The target is an RNA 2',3'-cyclic phosphodiesterase from an unclassified Bacteroidota organism, possibly a single domain of it: MRKIFLAIRIPIDPLSEVMIKELHRNFNFMDVRWIEPKYLHMTLKFFGPTNEKRIHKISESLQELFNDQKSIELTISKLAMFGSRGAPKVLWLGINEESQMKDFAKSIQENLDKIGLYADRQNFVPHISLGRIIKTNSSSFFQKQMKKYKIIELSSLMINEIVLLESIITNKGVDYKLISSFKLG

The starting design is a 90-residue minibinder: SKEPYRPMTPEIRKKIRNIVDDVLYFYEKRARKQGAGLKPLAELNEAEQQALAEEATVAYVRLYPGDNADPDEVRAFAARLIAARVEKQR

Co-folded model of the target and the binder:
């Protein structure tokens, strides 16, 4: 059983590296398990532990779905968090194209229904996780920093590929192994 | 019409200094890689220094759009910081 998920990889250029480092600096008063910039992604679907026959079936189904899919434009535009005000858990980057991405995720799920991979309807929030918050160390300063970065303008991205990844725990943390690549456009 | 640009306050200058430091950190990191073809920071001419100042300016404007600082003033300040760093390494 391999833990797999479908995602858009977020490319890292020199400007993005500078901006991410600045965000890390402004949150370094907290204990955060940061995702390495080369692993930044937007998850479209979690499958969890999946056997090899099922992985193959998923890959074939998605290849058929994505053959006609145009490239996707994303605009990263905000810093946000999941969790509660008293117990924040995840820092993440948001996009302008939320409703379009929700519709895209819905179409992916509808295609997976055809091969028996039904799922309950869930609120899908398009997001790019930056790190898991272990401890804020100061709730008031955390709220001040979140307010400071509520609106940012990372560049627009043209997404030409969707990937099926395996999540692997290593001695250096979590690693992502490519299973399948689906070219868009 | 737009609102007038805000002056370069100490808080804005600190943000620009931090971003310039990050731009230079990543430049030097790339320059240390074998086969990168990038010259050491001490060897950069004025045009190459201005290119780094432009990177810092773009990063600042995108991270802090609400500051409404004049990009020309940001670029000039970033360029001065970079020039000082280049001279110190010579």
């Amino acid at each position: 059983m391999r833990k797999i998920f479908l995602a858009i990889r977020i490319p890292i250029d020199p400007l993005s590296e500078v901006m991410i480092k600045e965000l890390h600096r402004n949150f370094n008063f907290m204990d955060v398990r940061w995702i390495e910039p080369k692993y930044l992604h937007m998850t479209l679907k979690f499958f969890g532990p999946t056997n090899e026959k099922r992985i193959h079936k998923i890959s074939e189904s998605l290849q058929e779905l994505f053959n006609d899919q145009k490239s996707i434009e994303l605009t990263i535009s905000k810093l946000a968090m999941f969790g509660s005000r008293g117990a924040p858990k995840v820092l993440w980057l948001g996009i302008n194209e939320e409703s379009q991405m929700k519709d895209f995720a819905k179409s992916i799920q509808e295609n997976l229904d055809k091969i028996g991979l039904y799922a309950d309807r869930q609120n899908f929030v398009p997001h790019i996780s930056l790190g898991r918050i272990i401890k804020t160390n100061s709730s008031s300063f955390f709220q001040k920093q979140m307010k400071k970065y509520k609106i940012i303008e990372l560049s627009s991205l043209m997404i030409n590929e969707i990937v099926l990844l395996e999540s692997i725990i290593t001695n250096k943390g979590v690693d992502y192994k490519l299973i399948s690549s689906f070219k868009l456009g | 019409s737009k609102e007038p640009y805000r002056p370069m306050t100490p808080e804005i200058r600190k943000k620009i200094r931090n971003i310039v430091d990050d731009v230079l950190y990543f430049y030097e990191k790339r320059a240390r890689k074998q086969g990168a073809g990038l010259k050491p920071l001490a060897e950069l001419n004025e045009a190459e220094q201005q290119a780094l100042a432009e990177e810092a300016t773009v990063a600042y404007v995108r991270l802090y759009p609400g500051d409404n600082a004049d990009p020309d003033e940001v670029r000039a300040f970033a360029a001065r910081l970079i020039a000082a760093r280049v001279e110190k390494q010579r």

The site comprises the target's helical residues P14, L15, E17, V18, M19, K21, E22, L23, R25, N26, K148 and Y149, and its loop residues E153, L154 and S155. The binder faces it with helices 1 and 2 and the following loop. Nothing here is measured: all structures and effects on binding come from a model. Each step makes replacements in the best binder so far, called the reference.

## Step 1: position 26

Problem: What does F to H at position 26, in helix 1, do?

Solution: Predicted affinity falls sharply. F26 lies against target E17, V18 and K21, whereas the H26 variant cannot be placed reliably. A smaller, more polar ring probably covers this patch poorly.

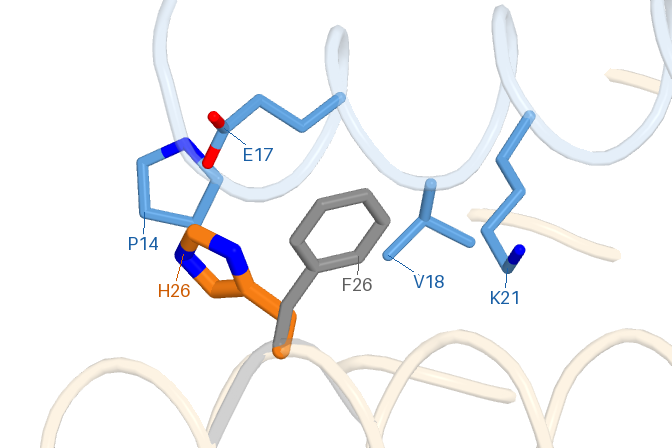
F to H at position 26, overlaid on the reference pose near target E17, V18 and K21, with the old side chain gray, the new orange and target residues blue. Throughout, dashed lines are the polar contacts of just the one model drawn; the text follows the consensus of the predictions, so the two can differ.

## Step 2: positions 59 and 63

Problem: How do A to R at position 59 and L to F at position 63, both in helix 2, fare?

Solution: The variant is predicted to bind far worse. A59 grazes target L15, V18 and M19, and L63 rests on target M19 and E22. With the larger residues, the binding position becomes uncertain. Crowding is plausible, but either could be responsible.

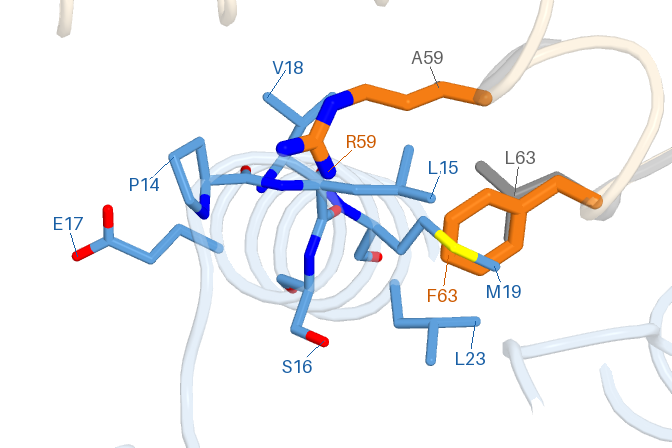
A to R at position 59 and L to F at position 63, overlaid on the reference pose near target L15, V18 and M19.

## Step 3: position 82

Problem: What follows from I to V at position 82, in helix 3?

Solution: Predicted affinity rises, and this becomes the reference. Neither side chain touches the target consistently, and binder R62 loses contact with target L15, so the contacts do not explain the gain.

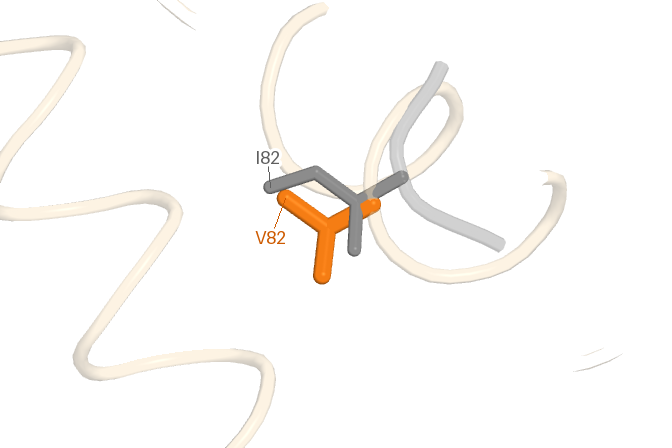
I to V at position 82, with no target residue close enough to draw.

## Step 4: position 15

Problem: What does K to R at position 15, in helix 1, change?

Solution: Predicted affinity holds about level, and the reference stays. K15 brushes target E22, while R15 touches the similarly charged target K148. Added contact and repulsion may cancel.

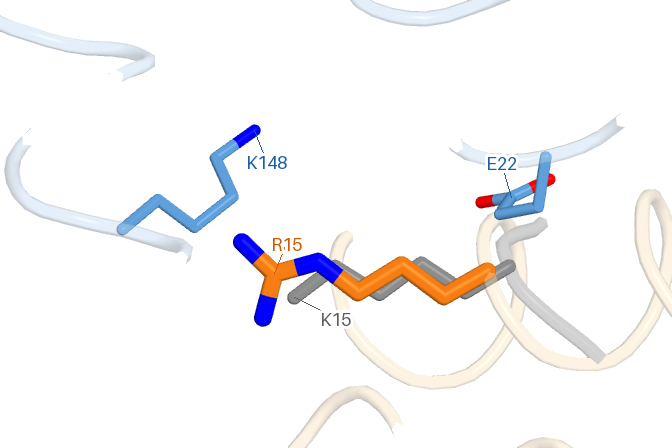
K to R at position 15, with target E22 and K148.

## Step 5: position 22

Problem: How does D to R at position 22, in helix 1, affect binding?

Solution: It is predicted to impair binding severely. Binder D22 touches target K21 and forms a salt bridge with target R25, despite sitting near the acidic target E22. The variant has no dependable placement, plausibly because arginine puts positive charge beside two basic residues.

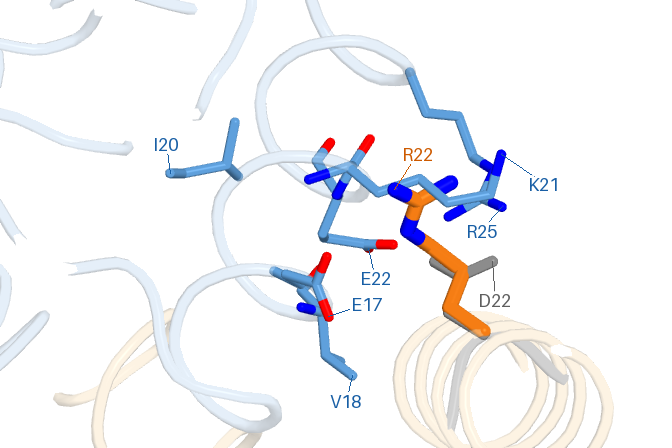
D to R at position 22, overlaid on the reference pose near target K21, E22 and R25.

## Step 6: position 62

Problem: What comes of R to D at position 62, in helix 2?

Solution: Predicted affinity decreases steeply. R62 lies along target M19 and E153, and its backbone hydrogen-bonds to that of E153. The model cannot settle the variant's position. A short acid probably suits this acidic neighbor poorly.

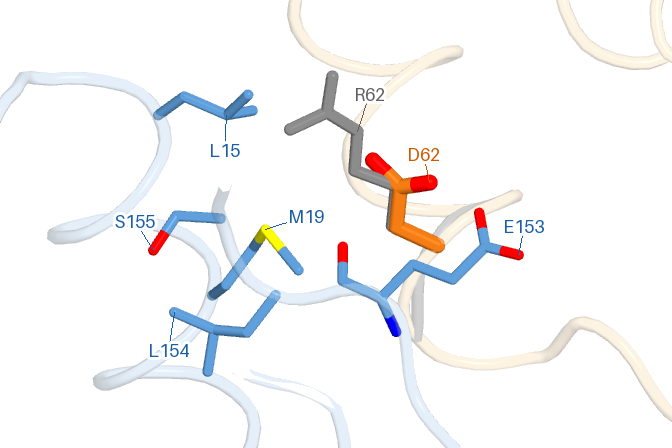
R to D at position 62, overlaid on the reference pose near target M19 and E153.

## Step 7: position 63

Problem: What is the effect of L to I at position 63?

Solution: The variant is less likely to bind, by the model. L63 reaches target M19, E22 and L23, but I63 misses L23. Branching nearer the backbone seems to shorten its reach.

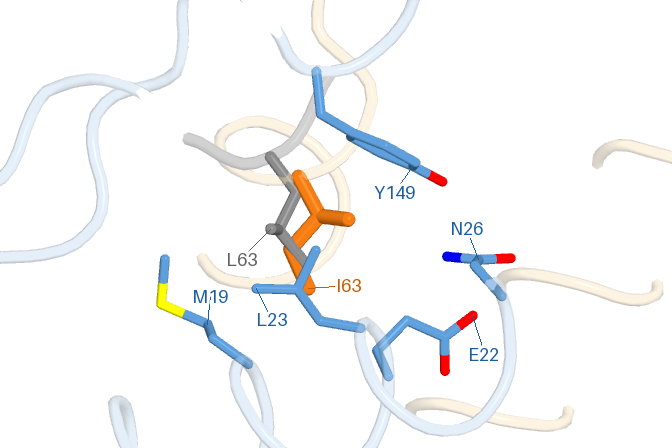
L to I at position 63, with target M19, E22 and L23.

## Step 8: position 55

Problem: How does E to I at position 55, in helix 2, fare?

Solution: Predicted affinity increases, making this the reference. E55 only skims target P14, L15 and V18, while I55 settles against P14 and L15. A hydrocarbon side chain likely suits this nonpolar patch better than a charge. Binder R62 also trades its backbone-to-backbone hydrogen bond with target E153 for a bond to the target L154 backbone.

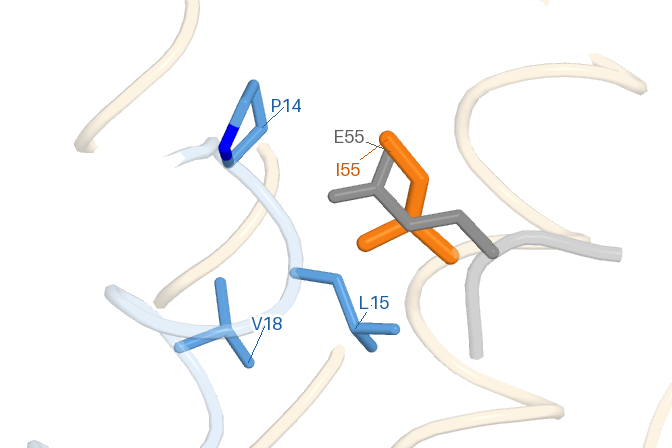
E to I at position 55, with target P14, L15 and V18.

## Step 9: positions 30 and 58

Problem: What do R to A at position 30, in helix 1, and V to I at position 58, in helix 2, do together?

Solution: The pair is predicted to impair binding greatly. A30 gives up the contact R30 makes with target P14, and binder I55 loses P14 too. I58 touches target L15 just as V58 does. Uncovering P14 may be the cost, though neither replacement is tried alone.

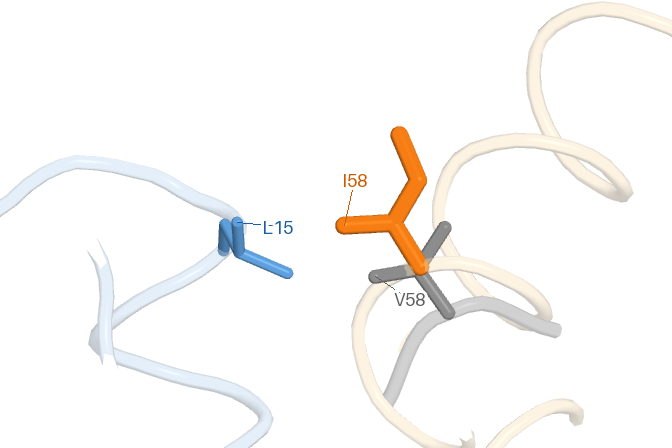
V to I at position 58, with target L15.

## Step 10: positions 26 and 59

Problem: What follows from F to Y at position 26 with A to Y at position 59?

Solution: Predicted affinity falls a long way. F26 covers target E17, V18 and K21, and A59 sits just off target L15, V18 and M19; the variant's placement is unreliable. The added hydroxyl at 26 or the bulk at 59 could be responsible.

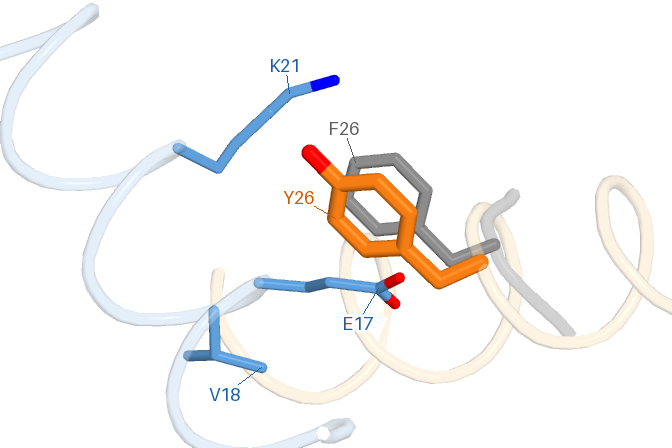
F to Y at position 26, with target E17, V18 and K21.

## Step 11: position 62

Problem: What does R to P at position 62 do?

Solution: The variant is predicted to bind much worse. In this reference, R62 touches target M19, forms a salt bridge with target E153 and hydrogen-bonds to the backbone of E153 and L154. P62 keeps only M19. Binder A59 gains contact with M19, but binder Y64 loses its hydrogen bond and contact with target E22. Proline cannot donate hydrogen bonds and may distort the helix.

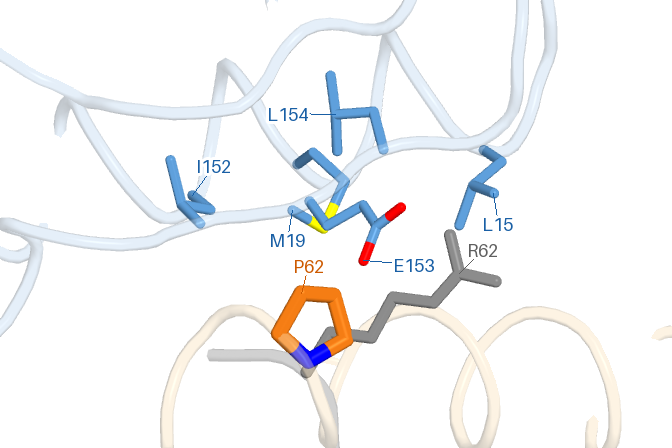
R to P at position 62, with target M19, E153 and L154.

## Step 12: positions 18 and 23

Problem: How do N to D at position 18 and V to I at position 23, both in helix 1, fare?

Solution: The variant is far less likely to bind, by the model. Binder N18 meets target R25, and binder V23 meets target V18. An acid near R25 might seem attractive, yet no trustworthy arrangement emerges, and the contacts do not show why.

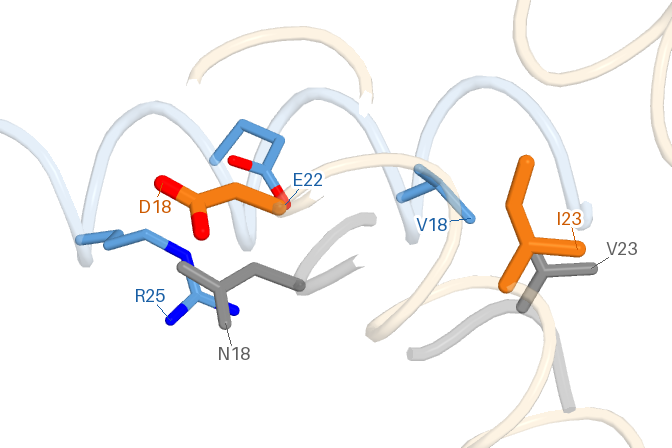
N to D at position 18 and V to I at position 23, with target V18, E22 and R25.

## Step 13: positions 62 and 63

Problem: What comes of R to Y at position 62 with L to W at position 63?

Solution: Predicted affinity decreases greatly. Both rings reach target I152, and W63 keeps the leucine's contacts while adding a hydrogen bond to the target M19 backbone. Y62, however, loses the salt bridge with target E153 and the bond to target L154. The added contact apparently cannot make up for those losses or for possible crowding.

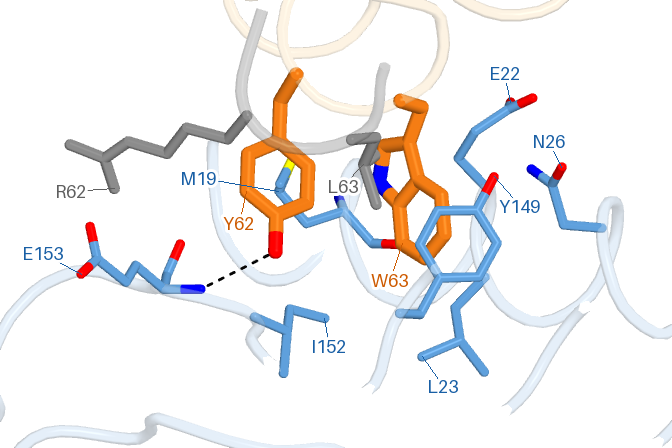
R to Y at position 62 and L to W at position 63, with target M19, I152 and E153.

## Step 14: positions 26 and 63

Problem: What is the effect of F to E at position 26 with L to I at position 63?

Solution: Predicted affinity falls heavily. E26 gains a salt bridge with target K21, but loses target V18 and brings negative charge beside target E17. I63 loses the leucine's contact with target Y149. Both may contribute, since I63 alone is unfavorable in step 7.

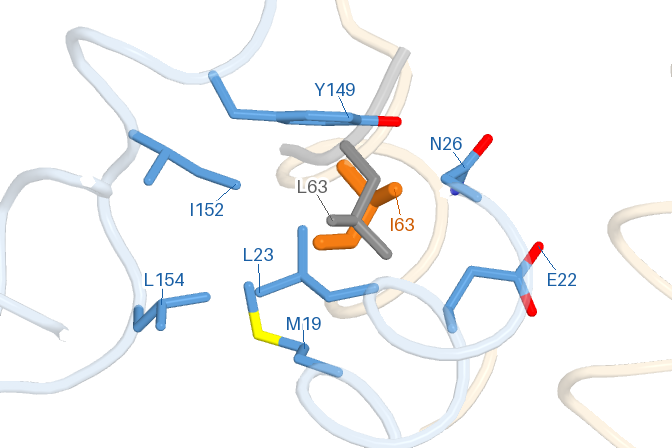
L to I at position 63, with target M19, E22, L23 and Y149.

## Step 15: position 62

Problem: How does R to D at position 62 fare now that the reference carries I55?

Solution: Again it is predicted to impair binding severely. D62 touches target M19, E153 and L154 and hydrogen-bonds to the backbone of E153 and S155, but the salt bridge with E153 is gone. Every replacement tried here removes the positive charge, which suggests that it matters.

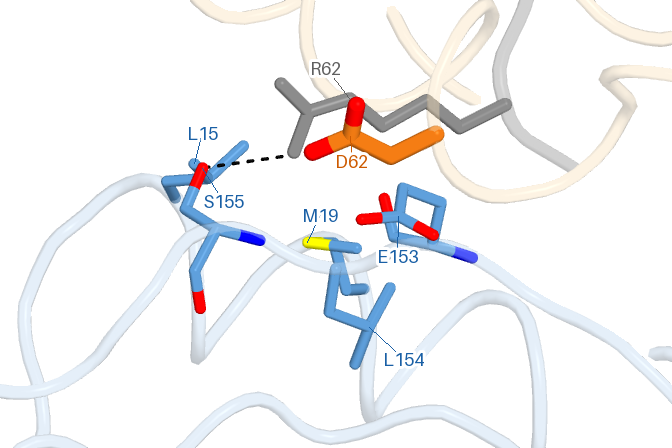
R to D at position 62, with target M19, E153, L154 and S155.

## Step 16: position 26

Problem: What does F to D at position 26 change?

Solution: The variant is predicted to bind far worse. D26 loses the ring's contacts and sits near the like-charged target E17. Binder D22 picks up target V18, while binder R30 loses target P14. All the variants at 26 are more polar than phenylalanine, suggesting a need for nonpolar cover.

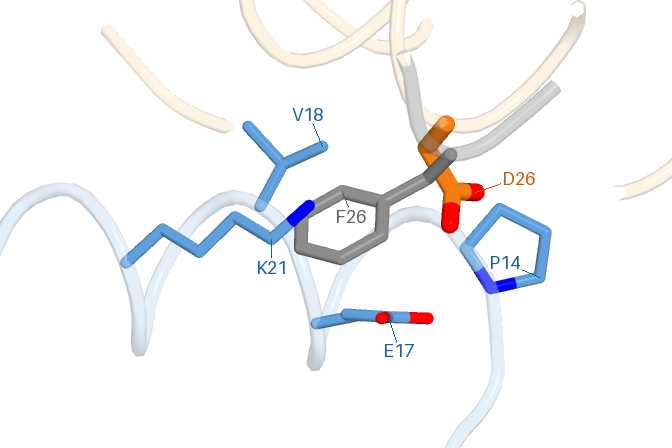
F to D at position 26, with target P14, E17, V18 and K21.

## Step 17: positions 15 and 61

Problem: What do K to R at position 15 and V to L at position 61, in helix 2, do together?

Solution: They are predicted to improve binding, and both enter the reference. Neither K15 nor either residue at 61 contacts the target steadily, and R15 lies near the like-charged target K148, so contacts do not explain the gain. R15 alone is neutral in step 4, on an earlier reference, but L61 is never tried separately.

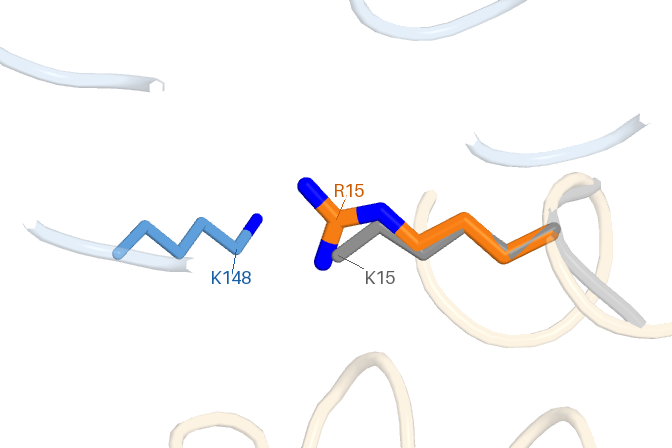
K to R at position 15, with target K148.

## The final design

The best design comes from step 17: SKEPYRPMTPEIRKRIRNIVDDVLYFYEKRARKQGAGLKPLAELNEAEQQALAEIATVAYLRLYPGDNADPDEVRAFAARLVAARVEKQR

It carries R15, I55, L61 and V82. It is predicted to bind far better than the start, and the model is confident of its interface.

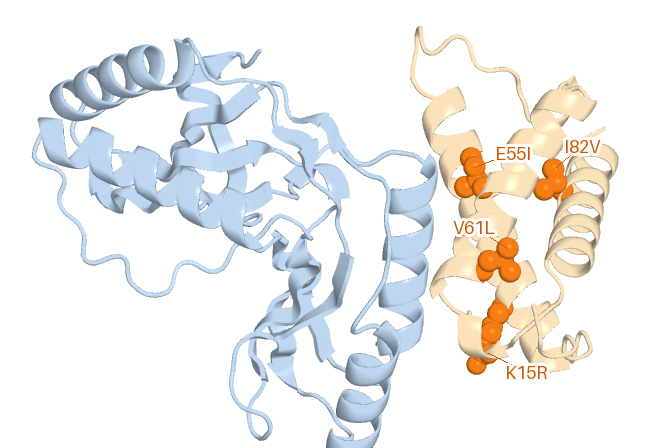
The final complex, with the target pale blue, the binder pale orange and side chains that differ from the start as orange spheres.

The predictions favor nonpolar side chains over the target's nonpolar patches: binder I55 at target P14 and L15, F26 across target E17, V18 and K21, and L63 against target M19, E22, L23 and Y149. Binder V23 and V58 add cover at target V18 and L15.

Around these, they favor complementary charges: binder D22 beside target R25, and binder R62 near target E153, where it hydrogen-bonds to the backbone. In the final model, binder R30 also forms a salt bridge with target E17, and binder Y64 hydrogen-bonds to target E22 and N26.

They disfavor polar residues at binder position 26, charge reversal at 22, loss of arginine at 62 and isoleucine at 63. Bulky residues at 59 or 63 also fare poorly, though only paired replacements test them.